The target is a bacterial CHY-type domain-containing protein.

Target sequence: MNIHDFHVQGAMIDHHTRCAHYHSSTDIVAIKFRCCQTYYPCYQCHEEETNHSIRVWKKEEFDQKAILCGNCANELTINEYLGRDFCIYCQSAFNPNCQRHYHLYFEMT

Starting minibinder: GNHLKMKKEKEKVLKELEKEARKILKDEGLSNEEIKKKLLKLIKKFRAIFPHLSIAYEIEKAAEEGKAREAAKEFLYYVEGLLTPASP

In silico complex, binder last:
Amino acid sequence: MNIHDFHVQGAMIDHHTRCAHYHSSTDIVAIKFRCCQTYYPCYQCHEEETNHSIRVWKKEEFDQKAILCGNCANELTINEYLGRDFCIYCQSAFNPNCQRHYHLYFEMT
Amino acid sequence: GNHLKMKKEKEKVLKELEKEARKILKDEGLSNEEIKKKLLKLIKKFRAIFPHLSIAYEIEKAAEEGKAREAAKEFLYYVEGLLTPASP
């Protein structure tokens, strides 16, 4: 699925990067996976479409663009994303429960 | 579809792991060695459904270093997160 200039991989992706696994109104974030440099809406999409292990983004890499807002198609750095439940560019709400998933994608220790 | 079936199967295992981790943590009489043995069995089940998630290795390492109760708390937190619906 193409979201403006970005290709997002996964199952049943809509115009706002929602997928088959998470489809609430605020599920509008895709993550670029460090291991393959590819956007997926969630870890389950990545697991179903690949055969490699996830490599978490390291703290020294948090200034890299790895977050895609599905509402406005702006990329955020990991630093801009962490600790917020909204897009800093368009102010759209992200699912606040996404912080429970940070450790899947980012080094948190 | 196939995606929903896989999600339900993984969720069922995650709920079982959550229950077992809570049971370990509620038992204040368990030694670090007893907690480690129980937790390693849960980690094995976890890896069977999420072979590509790396956090289980860090939790296993902490348990082997004598921090088994802290590792069980971290495991429960991780499993609770996976049971919390949100993208990404």

All structures and binding effects here are model predictions, so experiments might show something different.

What happens when the binder changes from P to L at position 85?

The candidate is predicted to bind far worse, and the starting design remains the incumbent, the best so far. In the binder's C-terminal loop, P85 rests against target Y22 and hydrogen-bonds through its backbone to target N95. With leucine, the binder cannot be placed reliably, perhaps because the loop needs proline's rigid ring to hold its shape.

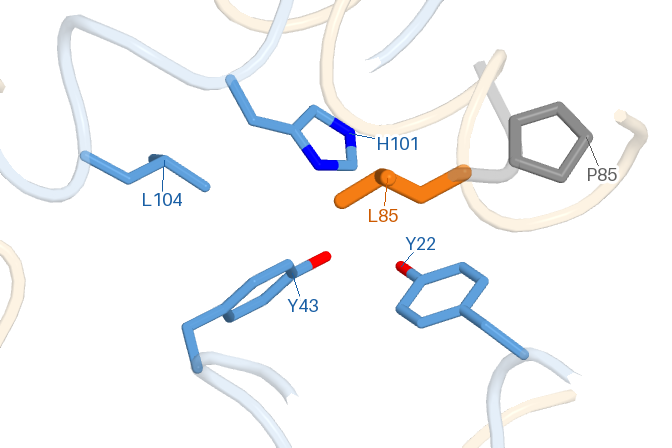
P to L at position 85, overlaid on the earlier pose, with the old side chain gray, the new one orange and target Y22, Y43, H101 and L104 blue. Throughout, dashed lines are the polar contacts of just the one model drawn; the text goes by what most predictions agree on, which may be fewer bonds.

How does the binder fare with Y to D at position 77 and S to R at position 87?

It ranks far worse, with no dependable bound structure. In the incumbent, the backbone of Y77 in helix 4 bonds to target R100, while loop residue S87 lies against target Y22 and D27. Arginine may be too bulky there, or aspartate may weaken the helix, but their effects cannot be separated.

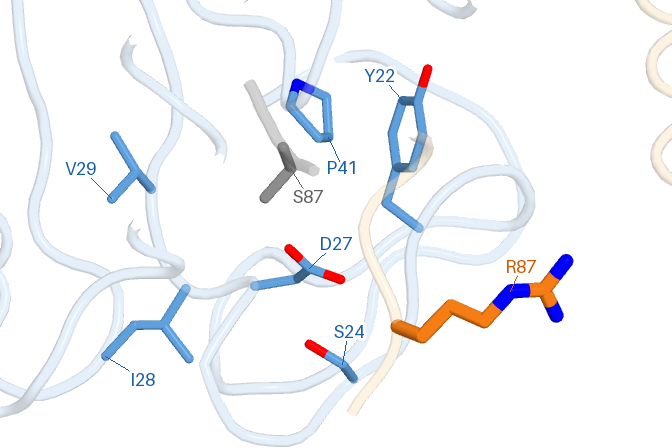
S to R at position 87, overlaid on the earlier pose near target Y22, D27 and V29.

Does H to K at binder position 52 help or hurt?

It is expected to help, and this candidate becomes the incumbent. The loop histidine touched target N51, H52 and S53 and formed a backbone-to-backbone hydrogen bond with target I54. Lysine keeps most of this, lies along target E47, and bonds to the backbones of target E47 and T50. Its long, flexible chain probably brings an amino group to carbonyl oxygens that histidine could not reach.

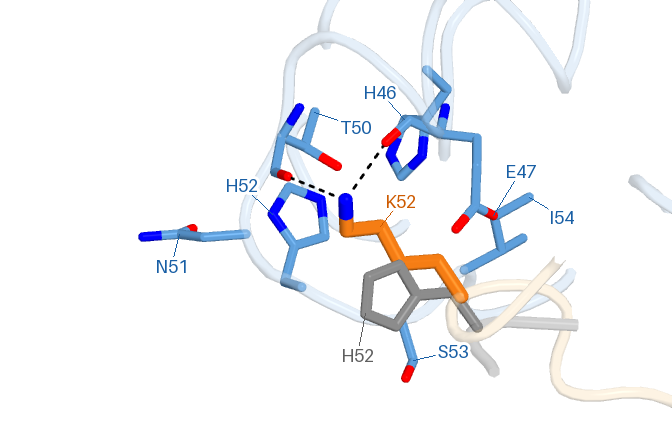
H to K at binder position 52, beside target E47, T50, H52, S53 and I54.

What about P to K at position 51, next door in the same loop?

Predicted binding is far worse, so proline stays. Binder P51 only grazes target E47 and S53, yet the lysine version finds no convincing placement. Such light contacts do not explain the loss; proline may instead shape the loop that presents binder K52.

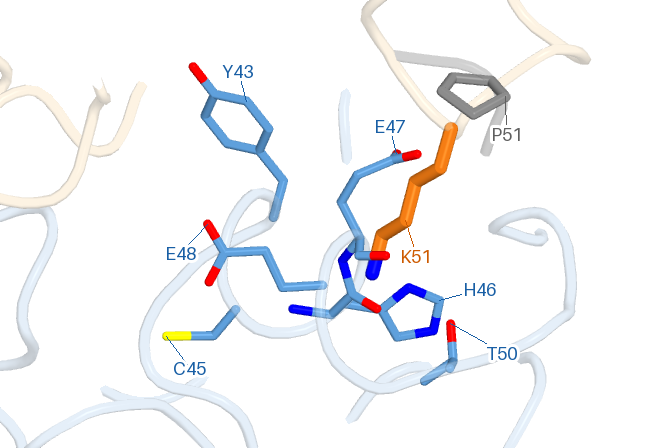
P to K at position 51, overlaid on the earlier pose near target Y43, H46 and E47.

What follows from Y to I at position 77 together with L to Q at position 82?

The candidate ranks far below the incumbent, and its bound position is uncertain. Both substitutions fall in helix 4, where Y77 leans on target R100 and L82 nestles against target Y43 and L104. Polar glutamine plausibly suits that greasy patch poorly, though losing the tyrosine could matter too.

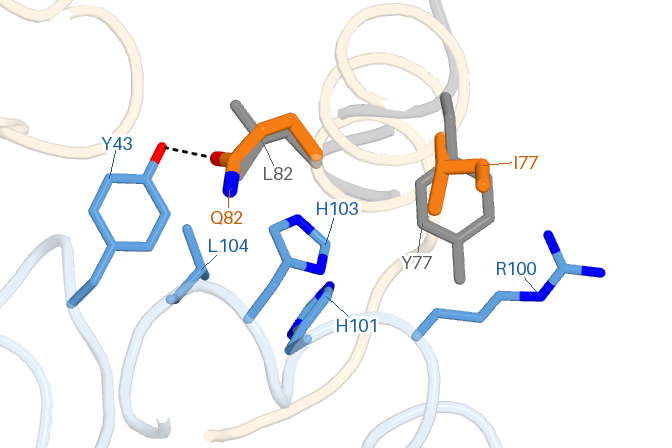
L to Q at position 82 and Y to I at position 77, with target Y43, R100 and L104.

How do K to H at position 10 and I to A at position 55 affect the design?

Together they are expected to hurt, and neither is kept. K10 in helix 1 brushed target E47, and I55 in helix 3 brushed target H103 and L104. Their replacements hold no lasting contact, possibly for lack of reach. Binder K7 also loses its hydrogen bond to the backbone of target H21.

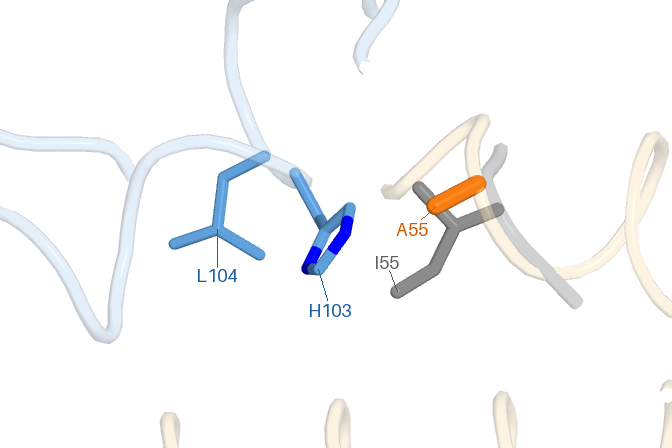
I to A at position 55, with target H103 and L104.

Where does a candidate with K to Y at position 7 and S to N at position 87 rank?

It ranks better and takes over as the incumbent. In helix 1, position 7 trades a bond to the backbone of target H21 for packing against target Q44. N87 keeps serine's contacts with target Y22 and D27 and adds packing against V29. Its amide bonds to the target backbone at D27, I28 and V29, where serine's hydroxyl reached V29 and P41. Elsewhere, binder P88 meets target Y81, and binder H3 leaves target A11. An amide seems well suited to this exposed backbone, but either substitution could supply the gain.

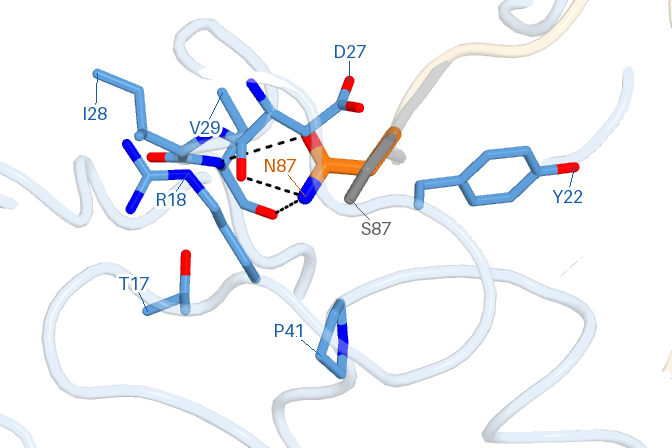
S to N at position 87, among target Y22, D27, I28, V29 and P41.

What is the combined effect of K to R at position 10, I to F at position 55, E to M at position 74 and T to I at position 84?

The candidate is predicted to bind better, and all four are carried forward. R10 forms a salt bridge with target E47, which lysine only skimmed. F55 settles against target H103 and L104, where isoleucine had no stable contact. M74 in helix 4 just reaches target T109, and loop residue I84 preserves threonine's contacts with target N97, R100 and H101. Binder Y7 also gains a bond to target H21, while binder K52 and P88 shed some contacts. The salt bridge and aromatic packing are plausible contributors, though neither is tested alone.

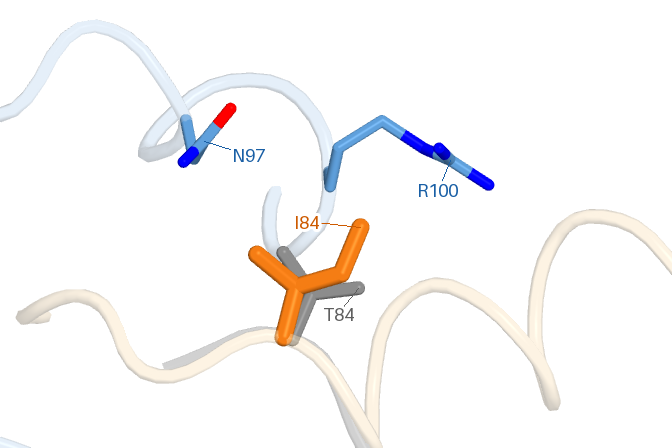
T to I at position 84, next to target N97 and R100.

What comes of F to M at position 50, A to H at position 56 and I to V at position 59?

This combination ranks better and becomes the incumbent. Loop position 50 only grazes target Y43 with either side chain, and positions 56 and 59 in helix 3 have no persistent target contact before or after. Binder E58 gains a bond to the backbone of target M108, while binder K52 loses its bond to target T50. The contacts offer no clear explanation.

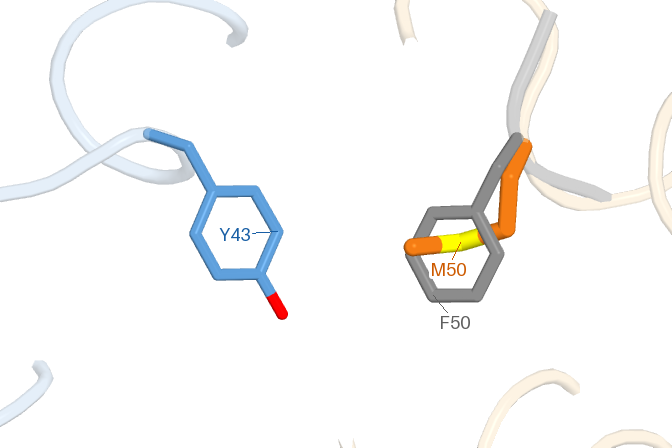
F to M at position 50, beside target Y43.

What does the reversal, M to F at position 50, do on its own?

The ranking is essentially unchanged, and the incumbent keeps M50. Either residue makes only glancing contact with target Y43. Binder K52 regains bonds to the backbones of target E47 and T50, and binder E58 meets target E107, without evident benefit. The preceding gain therefore probably came from H56, V59 or both, perhaps through the binder's own fold.

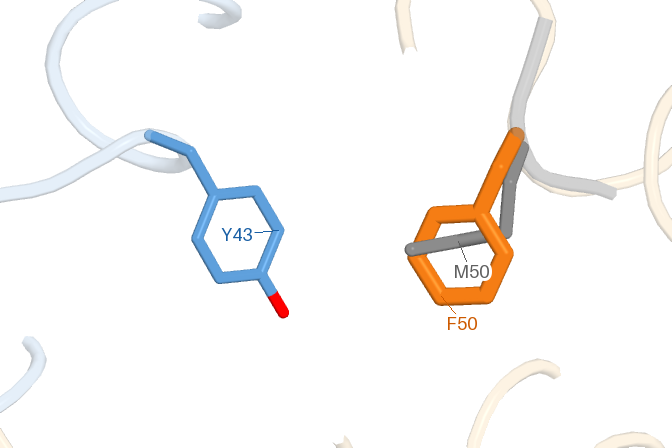
M to F at position 50, beside target Y43.

How does the design respond to F to I at position 55, Y to M at position 77 and Y to K at position 78?

It is predicted to bind far worse and is set aside. I55 only skims target H103 and L104, where F55 packed. M77 loses tyrosine's hydrogen bonds to target R100 and hardly touches it. K78 still lies against target H103 but lacks the backbone bond Y78 made. The aromatic rings likely provide broad surfaces that these replacements cannot match, though their individual shares are unknown.

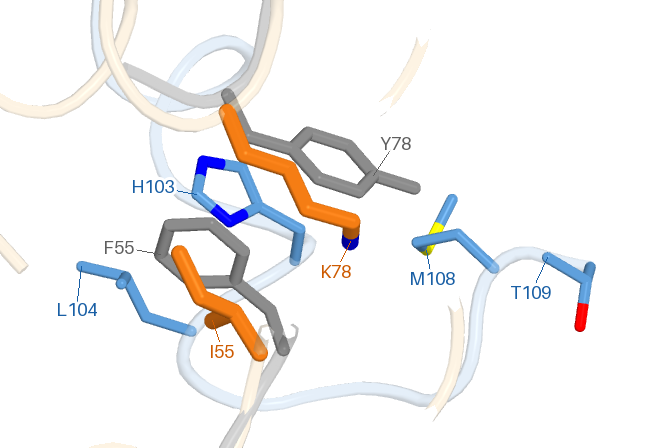
F to I at position 55 and Y to K at position 78, with target H103, L104, M108 and T109.

What happens with L to M at position 53, Y to H at position 77 and A to W at position 86?

The candidate ranks far worse, and no trustworthy complex emerges. In the incumbent, loop residue L53 touches target L104, Y77 holds target R100, and A86 tucks against target N95 and N97 while its backbone bonds to H101. Tryptophan may overcrowd alanine's space, although the other substitutions could also be responsible.

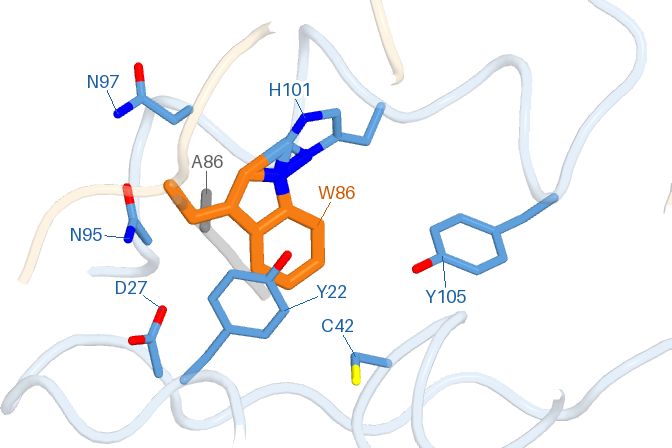
A to W at position 86, among target N95, N97, H101 and Y105.

Do Y to K at position 7, E to Q at position 58 and N to G at position 87 help or hurt?

They are expected to hurt greatly, so the incumbent stands. K7 loses tyrosine's contacts with target H21, Q44 and E48, whereas Q58 in helix 3 still bonds to target M108 and T109. G87 gives up target Y22, D27 and V29 for a backbone bond to H101, and binder I84 loses target N97 and H101. Glycine may loosen the C-terminal loop, compounding the loss in helix 1.

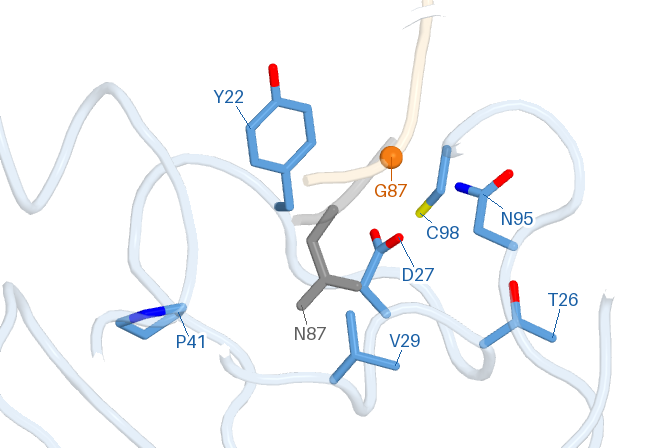
N to G at position 87, near target Y22, D27 and V29.

How does a candidate with K to M at position 52, F to H at position 55 and N to S at position 87 compare?

It ranks worse and is not kept. M52 retains the backbone bond to target I54 but leaves target H52 and S53. H55 keeps the ring packing and adds hydrogen bonds to target H103. S87 still bonds to the target backbone but no longer packs against target V29. Binder S54 and E58 also lose their bonds to target I54 and M108, respectively. These scattered losses may outweigh the new bonds.

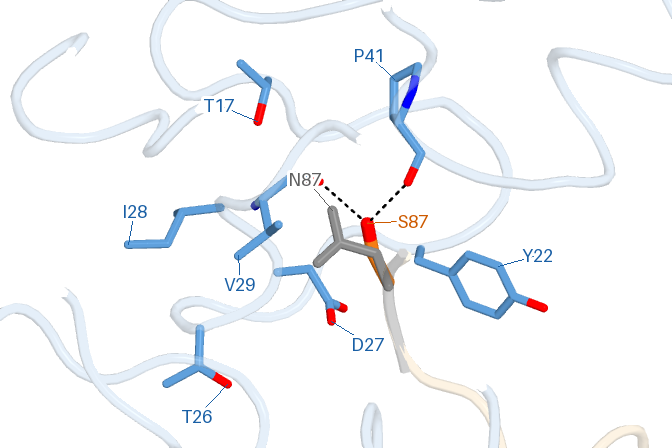
N to S at position 87, with target Y22, D27, V29 and P41.

What results from E to Y at position 58, Y to W at position 77, Y to Q at position 78 and N to L at position 87?

Modelled binding is far worse, with no settled placement on the target. In the incumbent, E58 bonds to target M108 and T109, Y77 to target R100, and Y78 to target H103. Leucine cannot reproduce the side-chain bonds from N87 to target D27 and V29, which is one possible cause among several.

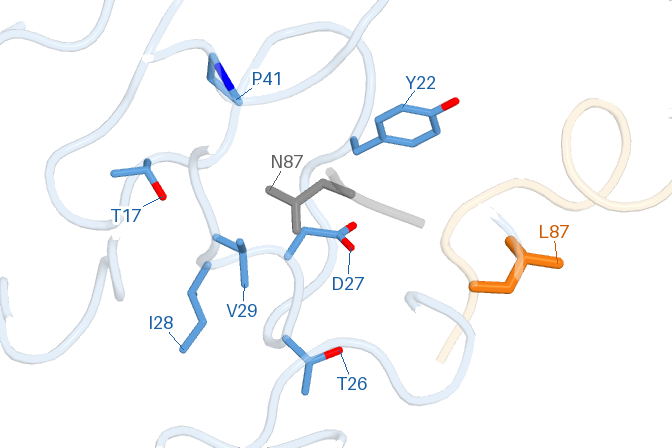
N to L at position 87, overlaid on the earlier pose near target Y22, D27 and V29.

What do Y to S at position 7, E to H at position 58 and N to S at position 87 do together?

The candidate ranks far worse, and its binding geometry is unresolved. Serine is probably too short to span target H21, Q44 and E48 as Y7 does. The contacts of E58 with target M108 and T109, and of N87 with target V29, may suffer as well.

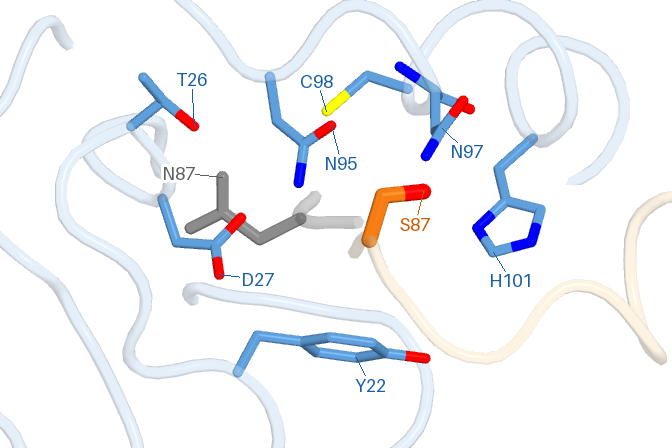
N to S at position 87, with target Y22, D27, N95 and H101.

The best design overall is the incumbent carrying Y7, R10, M50, K52, F55, H56, V59, M74, I84 and N87. It ranks far better than the start, and its interface is predicted with confidence.

Final sequence: GNHLKMYKEREKVLKELEKEARKILKDEGLSNEEIKKKLLKLIKKFRAIMPKLSFHYEVEKAAEEGKAREAAKMFLYYVEGLLIPANP

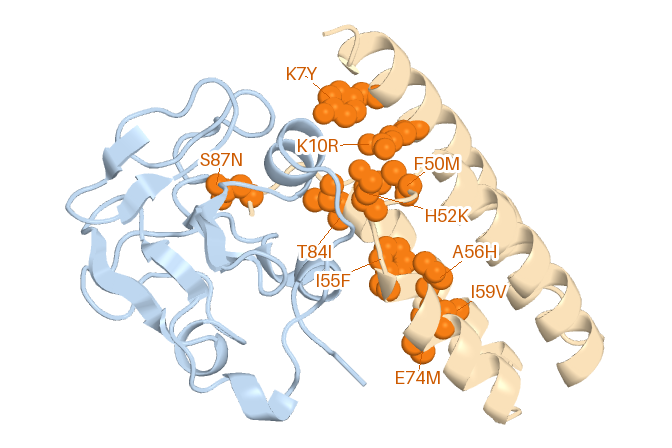
The whole final complex, with the target pale blue, the binder pale orange and side chains that differ from the start as orange spheres.

Against this target, the predictions favor a closely fitted C-terminal loop: proline at 85 against target Y22, a small residue at 86 beside target N95 and N97, an amide at 87 for the backbone of target D27 and V29, and P88 against target V29, I31 and Y105. Around target Y43, R100, H103 and L104, they favor the binder's aromatic F55, Y77 and Y78 and nonpolar L53 and L82, with binder E80 pairing with target R100. Near target E47, long basic side chains at binder positions 10 and 52 fare well, alongside a tyrosine at 7 that reaches target H21 and E48.

The predictions argue against leucine for P85 and lysine for P51, even though P51 hardly meets the target. These preferences and the benefit of K52 rest on single substitutions; the others are inferred from combinations or from contacts alone. With that caution, they also favor keeping Y77, since every candidate replacing it ranks far worse, and avoiding a polar residue at 82, bulk at 86, and glycine or a large side chain at 87.